Refining a minibinder against a CHRD domain-containing protein

The starting design is a 66-residue, three-helix minibinder that rests its first two helices on the strands of a CHRD domain-containing protein from Sphingomonadaceae. Its third helix lies against a helix near the target's N-terminus. All structures and binding outcomes here are computed, not measured.

Target sequence: MKITPSILLGAIAAAGLSAPALAQESYSADLTGAAEVPGPGDPDGAGIATLDWDSEDEQLCYALSIDDIDPATAAHVHRGAAGEAGPPVITLDTPGADGGSDGCVEISSSLRRELRDNPGGFYVNVHNEPHPAGAVRGQLER

Starting binder: QPRRRIGAKAFRETFEEAARRYGFPDISRQALSYIHRIVYRNRLSLAEQRELLAEFFRAELARRAQ

Here is the predicted structure of the unmutated complex.
């Protein structure tokens, strides 16, 4: 998909103050190996996850960017507080050789409410062969 | 190696440099999420990210001047 500069600038101008009007259902996480449990994950690994609710299409949309891990084999959102491991609740596209992935997924209305009410009870992680439990992890924050 | 996505470290450094340049040293998580979404979903280069950030922070300065 090619995006012209005029289209991109138009989107920024419509955003208003600082963050867009969807800020209340926008989340991010800084991903590190030290955050993984049971650890350690990859001490060199780094990443950023951003998620936001698209009310027009009723989907949770995301972007992952990853540095300095061996090739990813999976990526998820898990239920679990900081320092705890828990089950995956959302499957994200596996980051590719370009170090990232993006997409949109349908989620239940109850999971959407849980994320909105308690984002810190969820984390994003990325798995690879050396770190099957996860190479990098970060808690979601509003 | 011909991929267009920038890494997480380069994205963050570029974002923080722009925030500092335009006088916004406390990076809002909402602002970071907004810029990250656009950059990664549209596969923007670092130069395009810098232009996006310049427009974003100029708009923020203009709003605060009112």
């Amino acid at each position: 998909m090619k995006i012209t500069p005029s289209i991109l600038l138009g989107a920024i101008a419509a955003a208003g103050l600082s963050a867009p009007a969807l800020a209340q259902e926008s989340y991010s996480a800084d991903l590190t190996g030290a955050a993984e449990v049971p650890g350690p994950g990859d001490p060199d690994g780094a990443g950023i996850a951003t998620l936001d609710w698209d009310s027009e299409d009723e989907q949770l949309c995301y972007a992952l960017s990853i540095d300095d891990i061996d090739p990813a084999t999976a990526a998820h959102v898990h239920r679990g507080a900081a320092g705890e491991a828990g089950p995956p609740v959302i499957t994200l596209d596996t980051p590719g050789a370009d170090g990232g992935s993006d997409g949109c997924v349908e989620i239940s209305s109850s999971l959407r409410r849980e994320l909105r009410d308690n984002p810190g009870g969820f984390y994003v992680n990325v798995h690879n062969e050396p770190h099957p439990a996860g190479a990098v992890r970060g808690q979601l924050e509003r | 190696q011909p991929r267009r996505r920038i890494g997480a470290k380069a994205f963050r450094e570029t974002f923080e440099e722009a925030a500092r340049r335009y006088g916004f040293p406390d990076i809002s998580r909402q602002a970071l999420s907004y810029i990250h979404r656009i950059v990664y979903r549209n596969r923007l280069s670092l130069a395009e990210q810098r232009e996006l950030l310049a427009e974003f922070f100029r708009a923020e300065l203009a709003r605060r001047a009112q």

Binder A8, F11 and H36 gather around target I48, while binder R5, K9, R12 and R29 form salt bridges with nearby acidic side chains. Each candidate mutates the running best, initially this design, and is compared with it.

The first candidate changes I to R at position 6, a loop site grazing target S65, and Q to E at position 30, which rests on target A23. Consider this pair, which is predicted to worsen binding sharply. The binder shifts, R6 only brushes target S65 and D98, and E30 has no lasting contact. An added negative charge may suit this acidic target poorly, though the two effects cannot be separated.

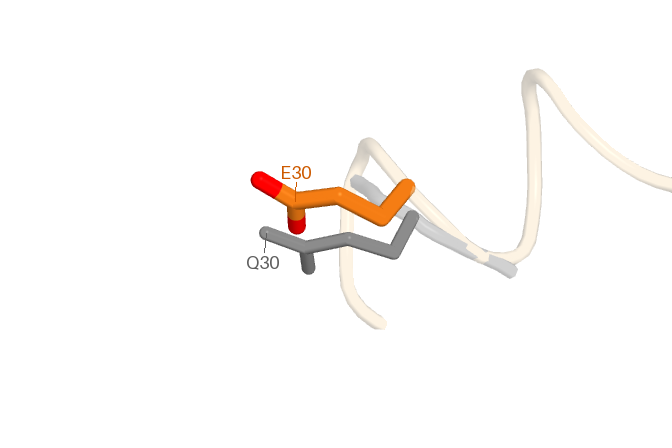
Q to E at position 30, with the old binder overlaid on the new pose and the old side chain gray, the new orange and target residues blue, though none is near enough to draw here. Here and below, any dashes link polar atoms that lie close in one sampled model; a bond that most other predictions lack is treated as absent in the text.

Next come F to E at position 11, which packs against target I48, and E to F at position 55, which meets target L9. Against the target, this variant is predicted to perform far worse than the running best. No reliable pose emerges. Putting a charge where a ring covered isoleucine is one plausible cause.

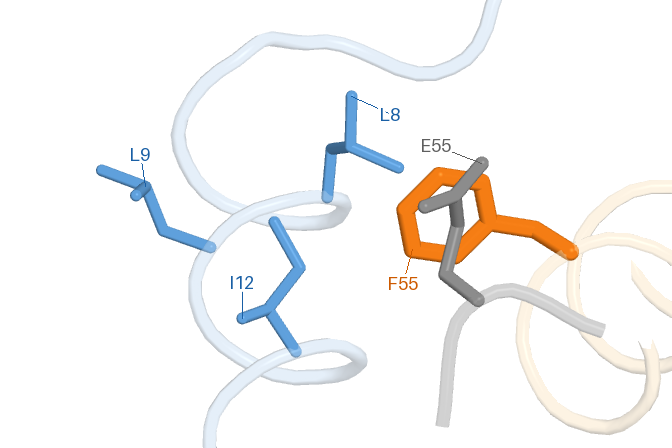
E to F at position 55, with target L8, L9 and I12.

R to N at position 5 replaces salt bridges to target D98 and D102, and R to S at position 29 replaces one to target E141. The variant's modelled binding underperforms the running best. The pose moves and N5 loses steady contact, although S29 hydrogen-bonds to target S28 and the E141 backbone. Neutral groups probably cannot make up for the lost charge pairs.

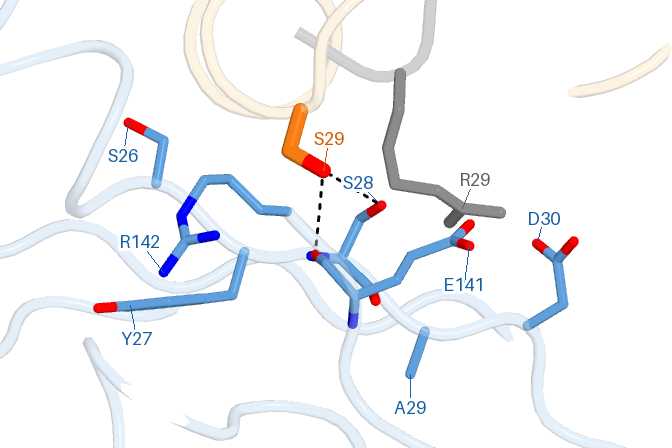
R to S at position 29, with target S26 through D30, E141 and R142.

Another candidate pairs I to R at position 6, beside target S65, with Y to V at position 40, which packs on that serine. For this pair, predicted binding is higher, and it becomes the running best. In a shifted pose, R6 bridges target D98 and D102, taking over D102 from binder R5, and its backbone bonds to target S65 and D98. V40 settles on target A63 and S101. The smaller valine may let arginine reach the acids, since the same arginine scarcely engaged when paired with E30.

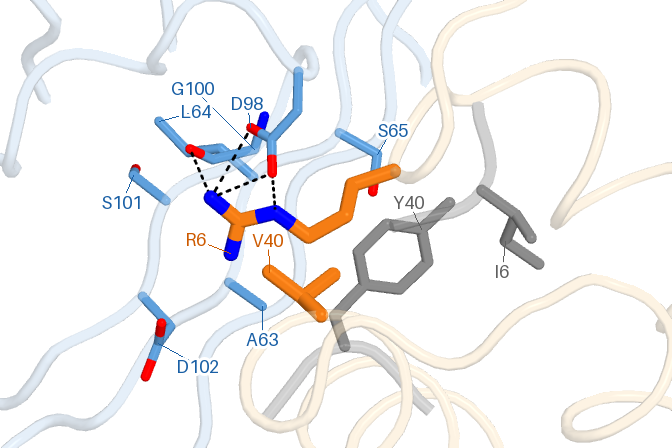
Y to V at position 40 and I to R at position 6, with target A63 through S65, D98 and G100 through D102.

Now take A to R at position 10 and L to E at position 44, sites that just graze target D67 and I3, respectively. What these mutations do, basically, is greatly reduce predicted binding. The complex has no dependable pose, which such light original contacts do not explain.

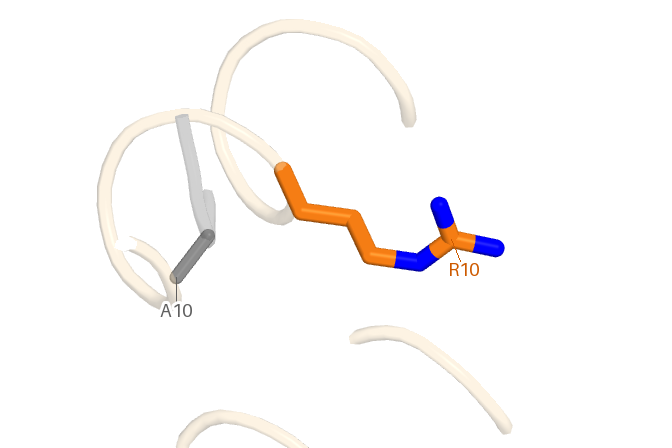
A to R at position 10, with no target residue near enough to draw.

Q to H at position 30 alters a contact with target A23, while F to P at position 56 removes a ring skimming target L9. Consider this combination, which is expected to weaken binding greatly. H30 hydrogen-bonds to target D52 and P56 meets target I12, but binder K9 loses its salt bridge to target D68. Proline lacks a backbone hydrogen-bond donor and may disturb the third helix.

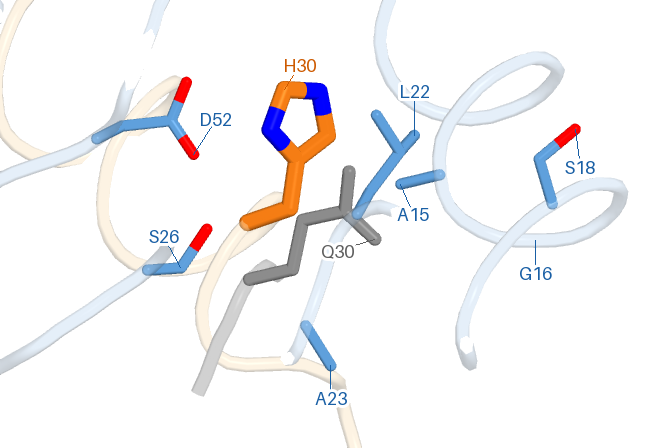
Q to H at position 30, with target A15, L22, A23 and D52.

The next candidate makes S to M at position 28, which has no steady partner, and F to M at position 56, at the edge of target L9. Against the target, it is predicted to perform worse than the running best. M56 reaches target A15 and M28 stays unengaged. The binder moves and its K9 lets go of target D67 and D68, which may explain the decline.

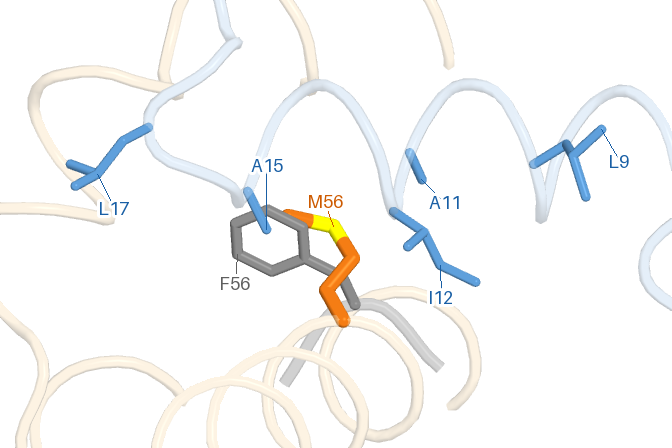
F to M at position 56, with target L9, A11, I12, A15 and L17.

R to Y at position 6 and K to N at position 9 replace residues bridging target D98 and D102, and target D68, respectively. This variant's computed binding underperforms the running best. Both sites keep backbone hydrogen bonds, and N9 adds a side-chain bond to target D67, but the salt bridges vanish. Charge therefore seems to matter at one or both positions.

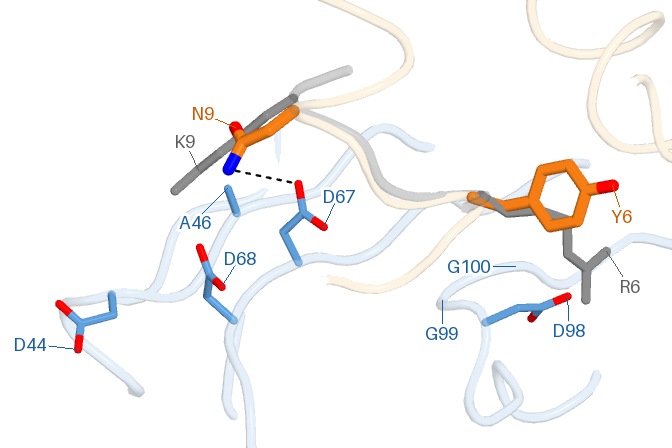
R to Y at position 6 and K to N at position 9, with target D67, D68 and D98 through G100.

R to P at position 4 alters a contact with target A97 through G99. It comes with H to F at position 36, where histidine hydrogen-bonds to target T50 and S65. For these mutations, predicted binding is lower. The pose shifts and P4 disengages. F36 packs in much the same place but cannot bond to the two hydroxyls, a likely cost.

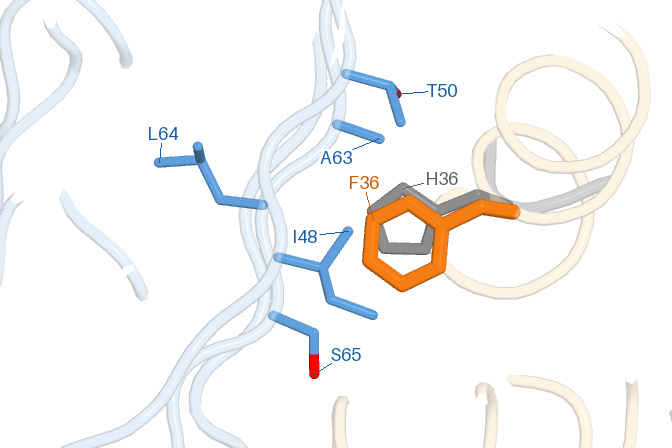
H to F at position 36, with target I48, T50 and A63 through S65.

Next are V to A at position 40, seated on target A63 and S101, and E to Y at position 48, which bridges target K2. What this pair does, basically, is cut expected binding sharply. Y48 packs against target P5 and L8 without the charge pair, and A40 hardly reaches target A63 and S65. Alanine may be too small to fill this space.

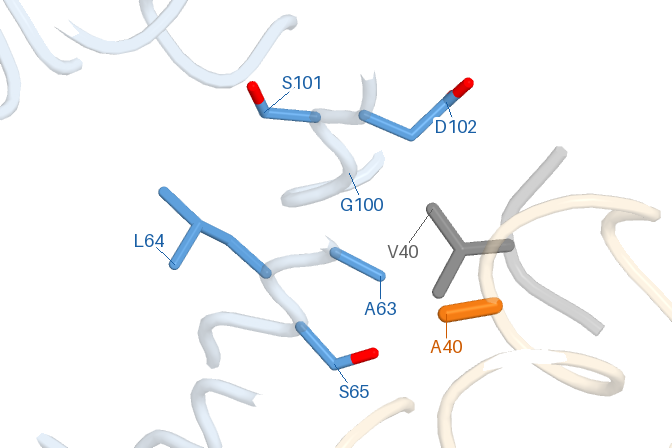
V to A at position 40, with target A63 through S65 and G100 through D102.

I to M at position 27 and R to M at position 64 change residues with no stable target contact. Consider these mutations, which are predicted to leave binding about the same. Neither methionine finds a partner, probably explaining the indifference, and they are not carried forward.

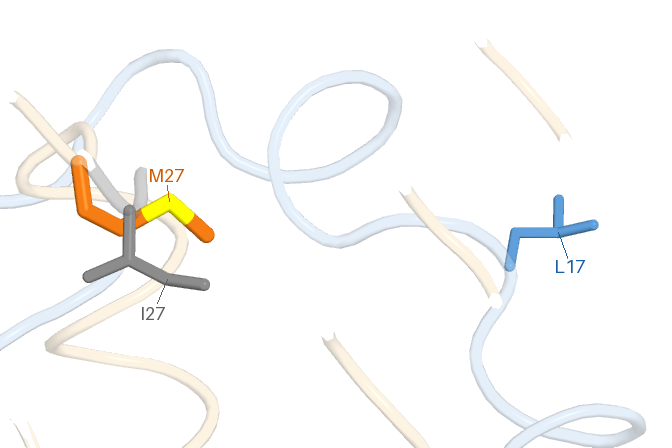
I to M at position 27, with target L17.

R to A at position 12 replaces a residue that covers target I48 and bridges target D30, while R to Y at position 41 replaces one bridging target D102. Against the target, the modelled variant performs far worse than the running best. A12 merely grazes the isoleucine, and Y41 touches the aspartate without pairing charges. Losing both salt bridges is the likely penalty.

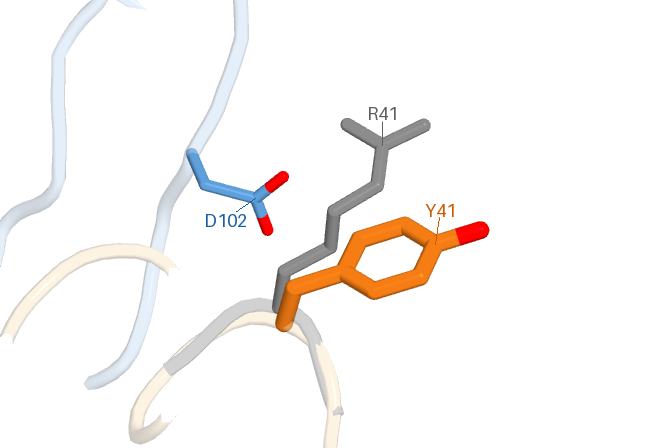
R to Y at position 41, with target D102.

The following candidate makes Y to R at position 34, which lies on target I12, and R to F at position 37, which now lies on target A63. Its predicted binding outperforms the running best, so both mutations are carried forward. R34 bridges target D52 and touches target A15, while F37 spreads across target T50, D52, C61 and Y62. Together they appear to provide a broad ring against the strands and a charge partner beside it.

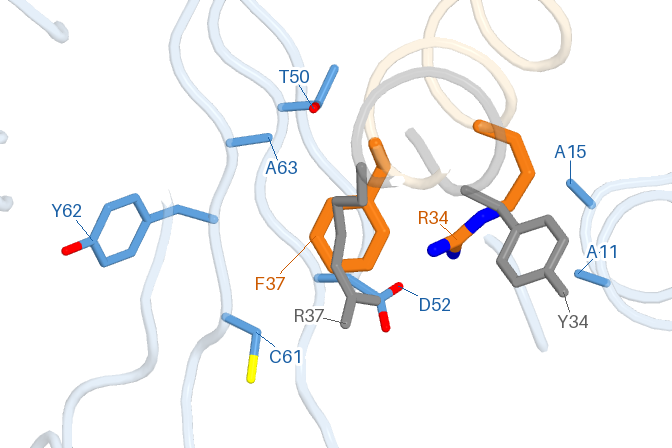
R to F at position 37 and Y to R at position 34, with target A15, T50, D52 and C61 through A63.

A to H at position 8 enlarges a residue nestled against target G47, I48, S65 and I66. Its companion, Q to F at position 49, has no regular contact to lose. For this pair, computed binding is lower. F49 remains unengaged, H8 loses the backbone hydrogen bond to target I66, and binder F11 leaves target I48. Extra bulk probably prevents close backbone approach.

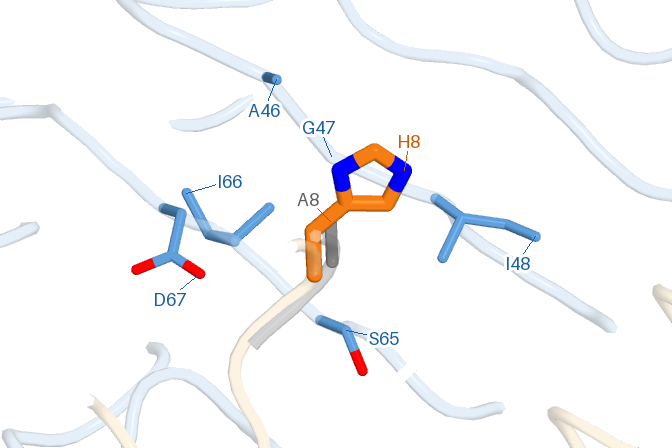
A to H at position 8, with target A46 through I48 and S65 through D67.

A to Q at position 8 changes that same nestled residue, alongside I to M at position 38, which touches target A11. What these do, basically, is reduce predicted binding substantially. The pose shifts, M38 loses contact, and Q8 also forfeits the bond to target I66, again suggesting crowding.

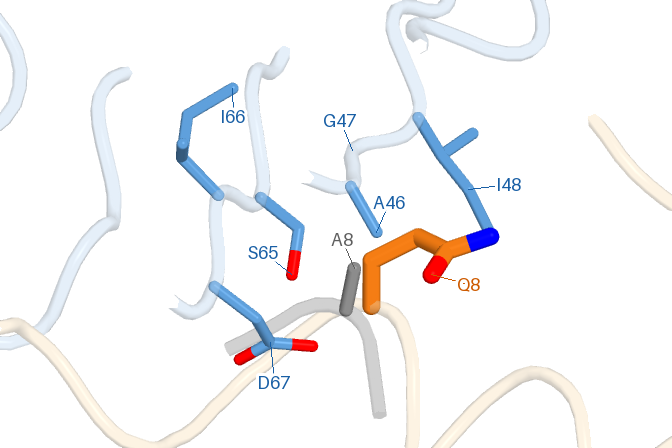
A to Q at position 8, with target A46 through I48 and S65 through D67.

R to H at position 4 changes a residue now just brushing target D98, and E to D at position 51 shortens one without a steady partner. Consider this pair, which is expected to worsen binding. H4 makes only glancing contacts and D51 none that last. The binder shifts and its F37 leaves target T50, but the mutated sites offer no clear explanation.

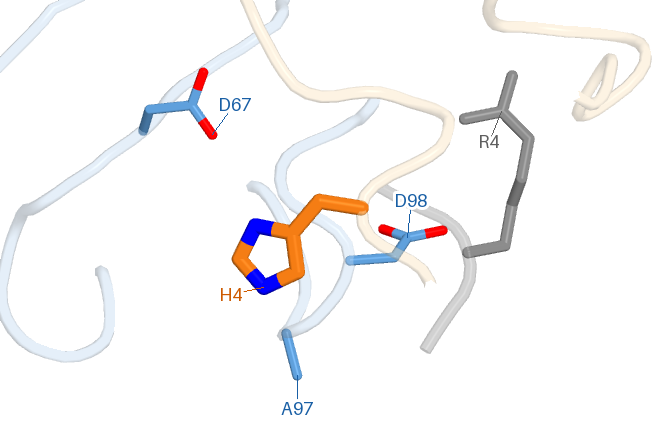
R to H at position 4, with the old binder overlaid on the new pose, and target D67, A97 and D98.

R to Y at position 3, an unengaged site, accompanies K to M at position 9, which bridges target D68. Against the target, this variant is predicted to perform worse than the running best. Y3 packs on target D68, but M9 retains only a backbone bond to target D67, and binder R6 loses its backbone bonds as the pose moves. As with asparagine, the missing charge at position 9 may contribute.

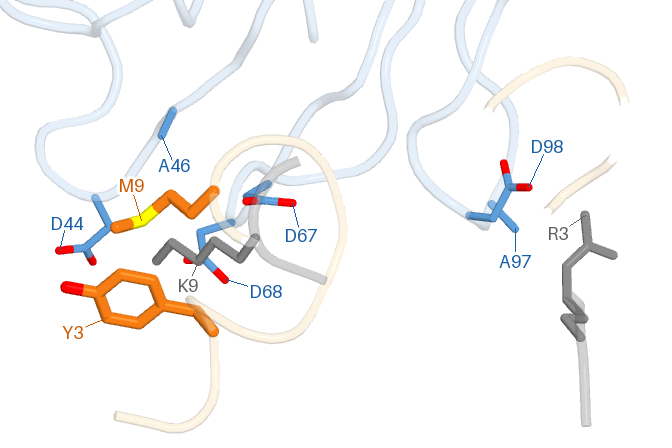
K to M at position 9 and R to Y at position 3, with target D44, A46, D67, D68, A97 and D98.

A to R at position 8, tight against target G47 and I48, comes with R to G at position 29, which bonds to target S28, E141 and R142. This variant's modelled binding falls far below the running best. No trustworthy pose results, plausibly because one mutation crowds the interface while the other removes an anchor.

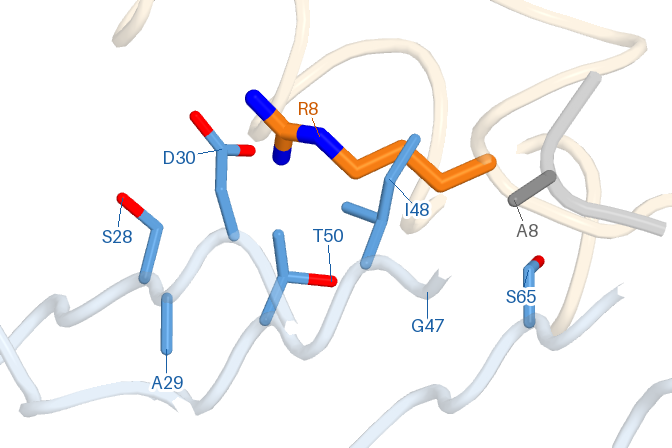
A to R at position 8, with the variant overlaid on the earlier design's pose, and target S28 through D30, G47, I48, T50 and S65.

The best design overall carries I to R at position 6, Y to R at position 34, R to F at position 37 and Y to V at position 40. Its interface is confidently modelled, and its predicted binding is far better than the starting design's.

Final binder: QPRRRRGAKAFRETFEEAARRYGFPDISRQALSRIHFIVVRNRLSLAEQRELLAEFFRAELARRAQ

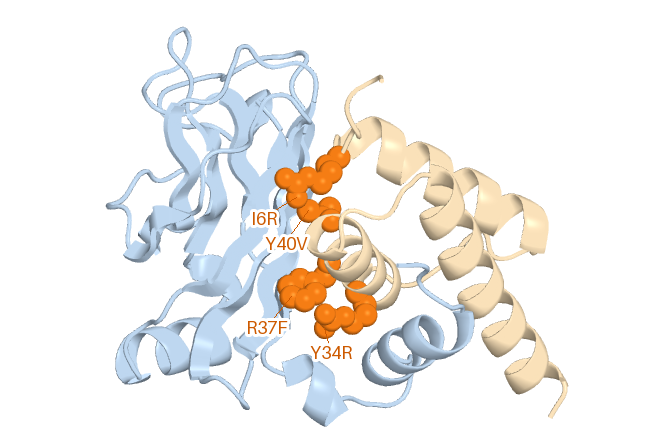
The final complex, with the target pale blue, the binder pale orange and the side chains that differ from the start as orange spheres.

The predictions favor a closely fitting core ringed by positive charge, although paired mutations leave individual contributions uncertain. Binder R6 serves target D98 and D102, K9 serves D68, R12 serves D30, R29 serves E141 and R34 serves D52, while R41 lies against D102. In the core, they favor a tiny side chain at binder position 8, a hydrophobic ring at 11 against target I48, a hydrogen-bonding ring at 36 for target T50 and S65, an aromatic at 37 across the strands, and a compact valine at 40 on target A63. They argue against enlarging position 8, neutralizing the charges facing the target's acids, placing an acid against target I48, or putting proline within a helix.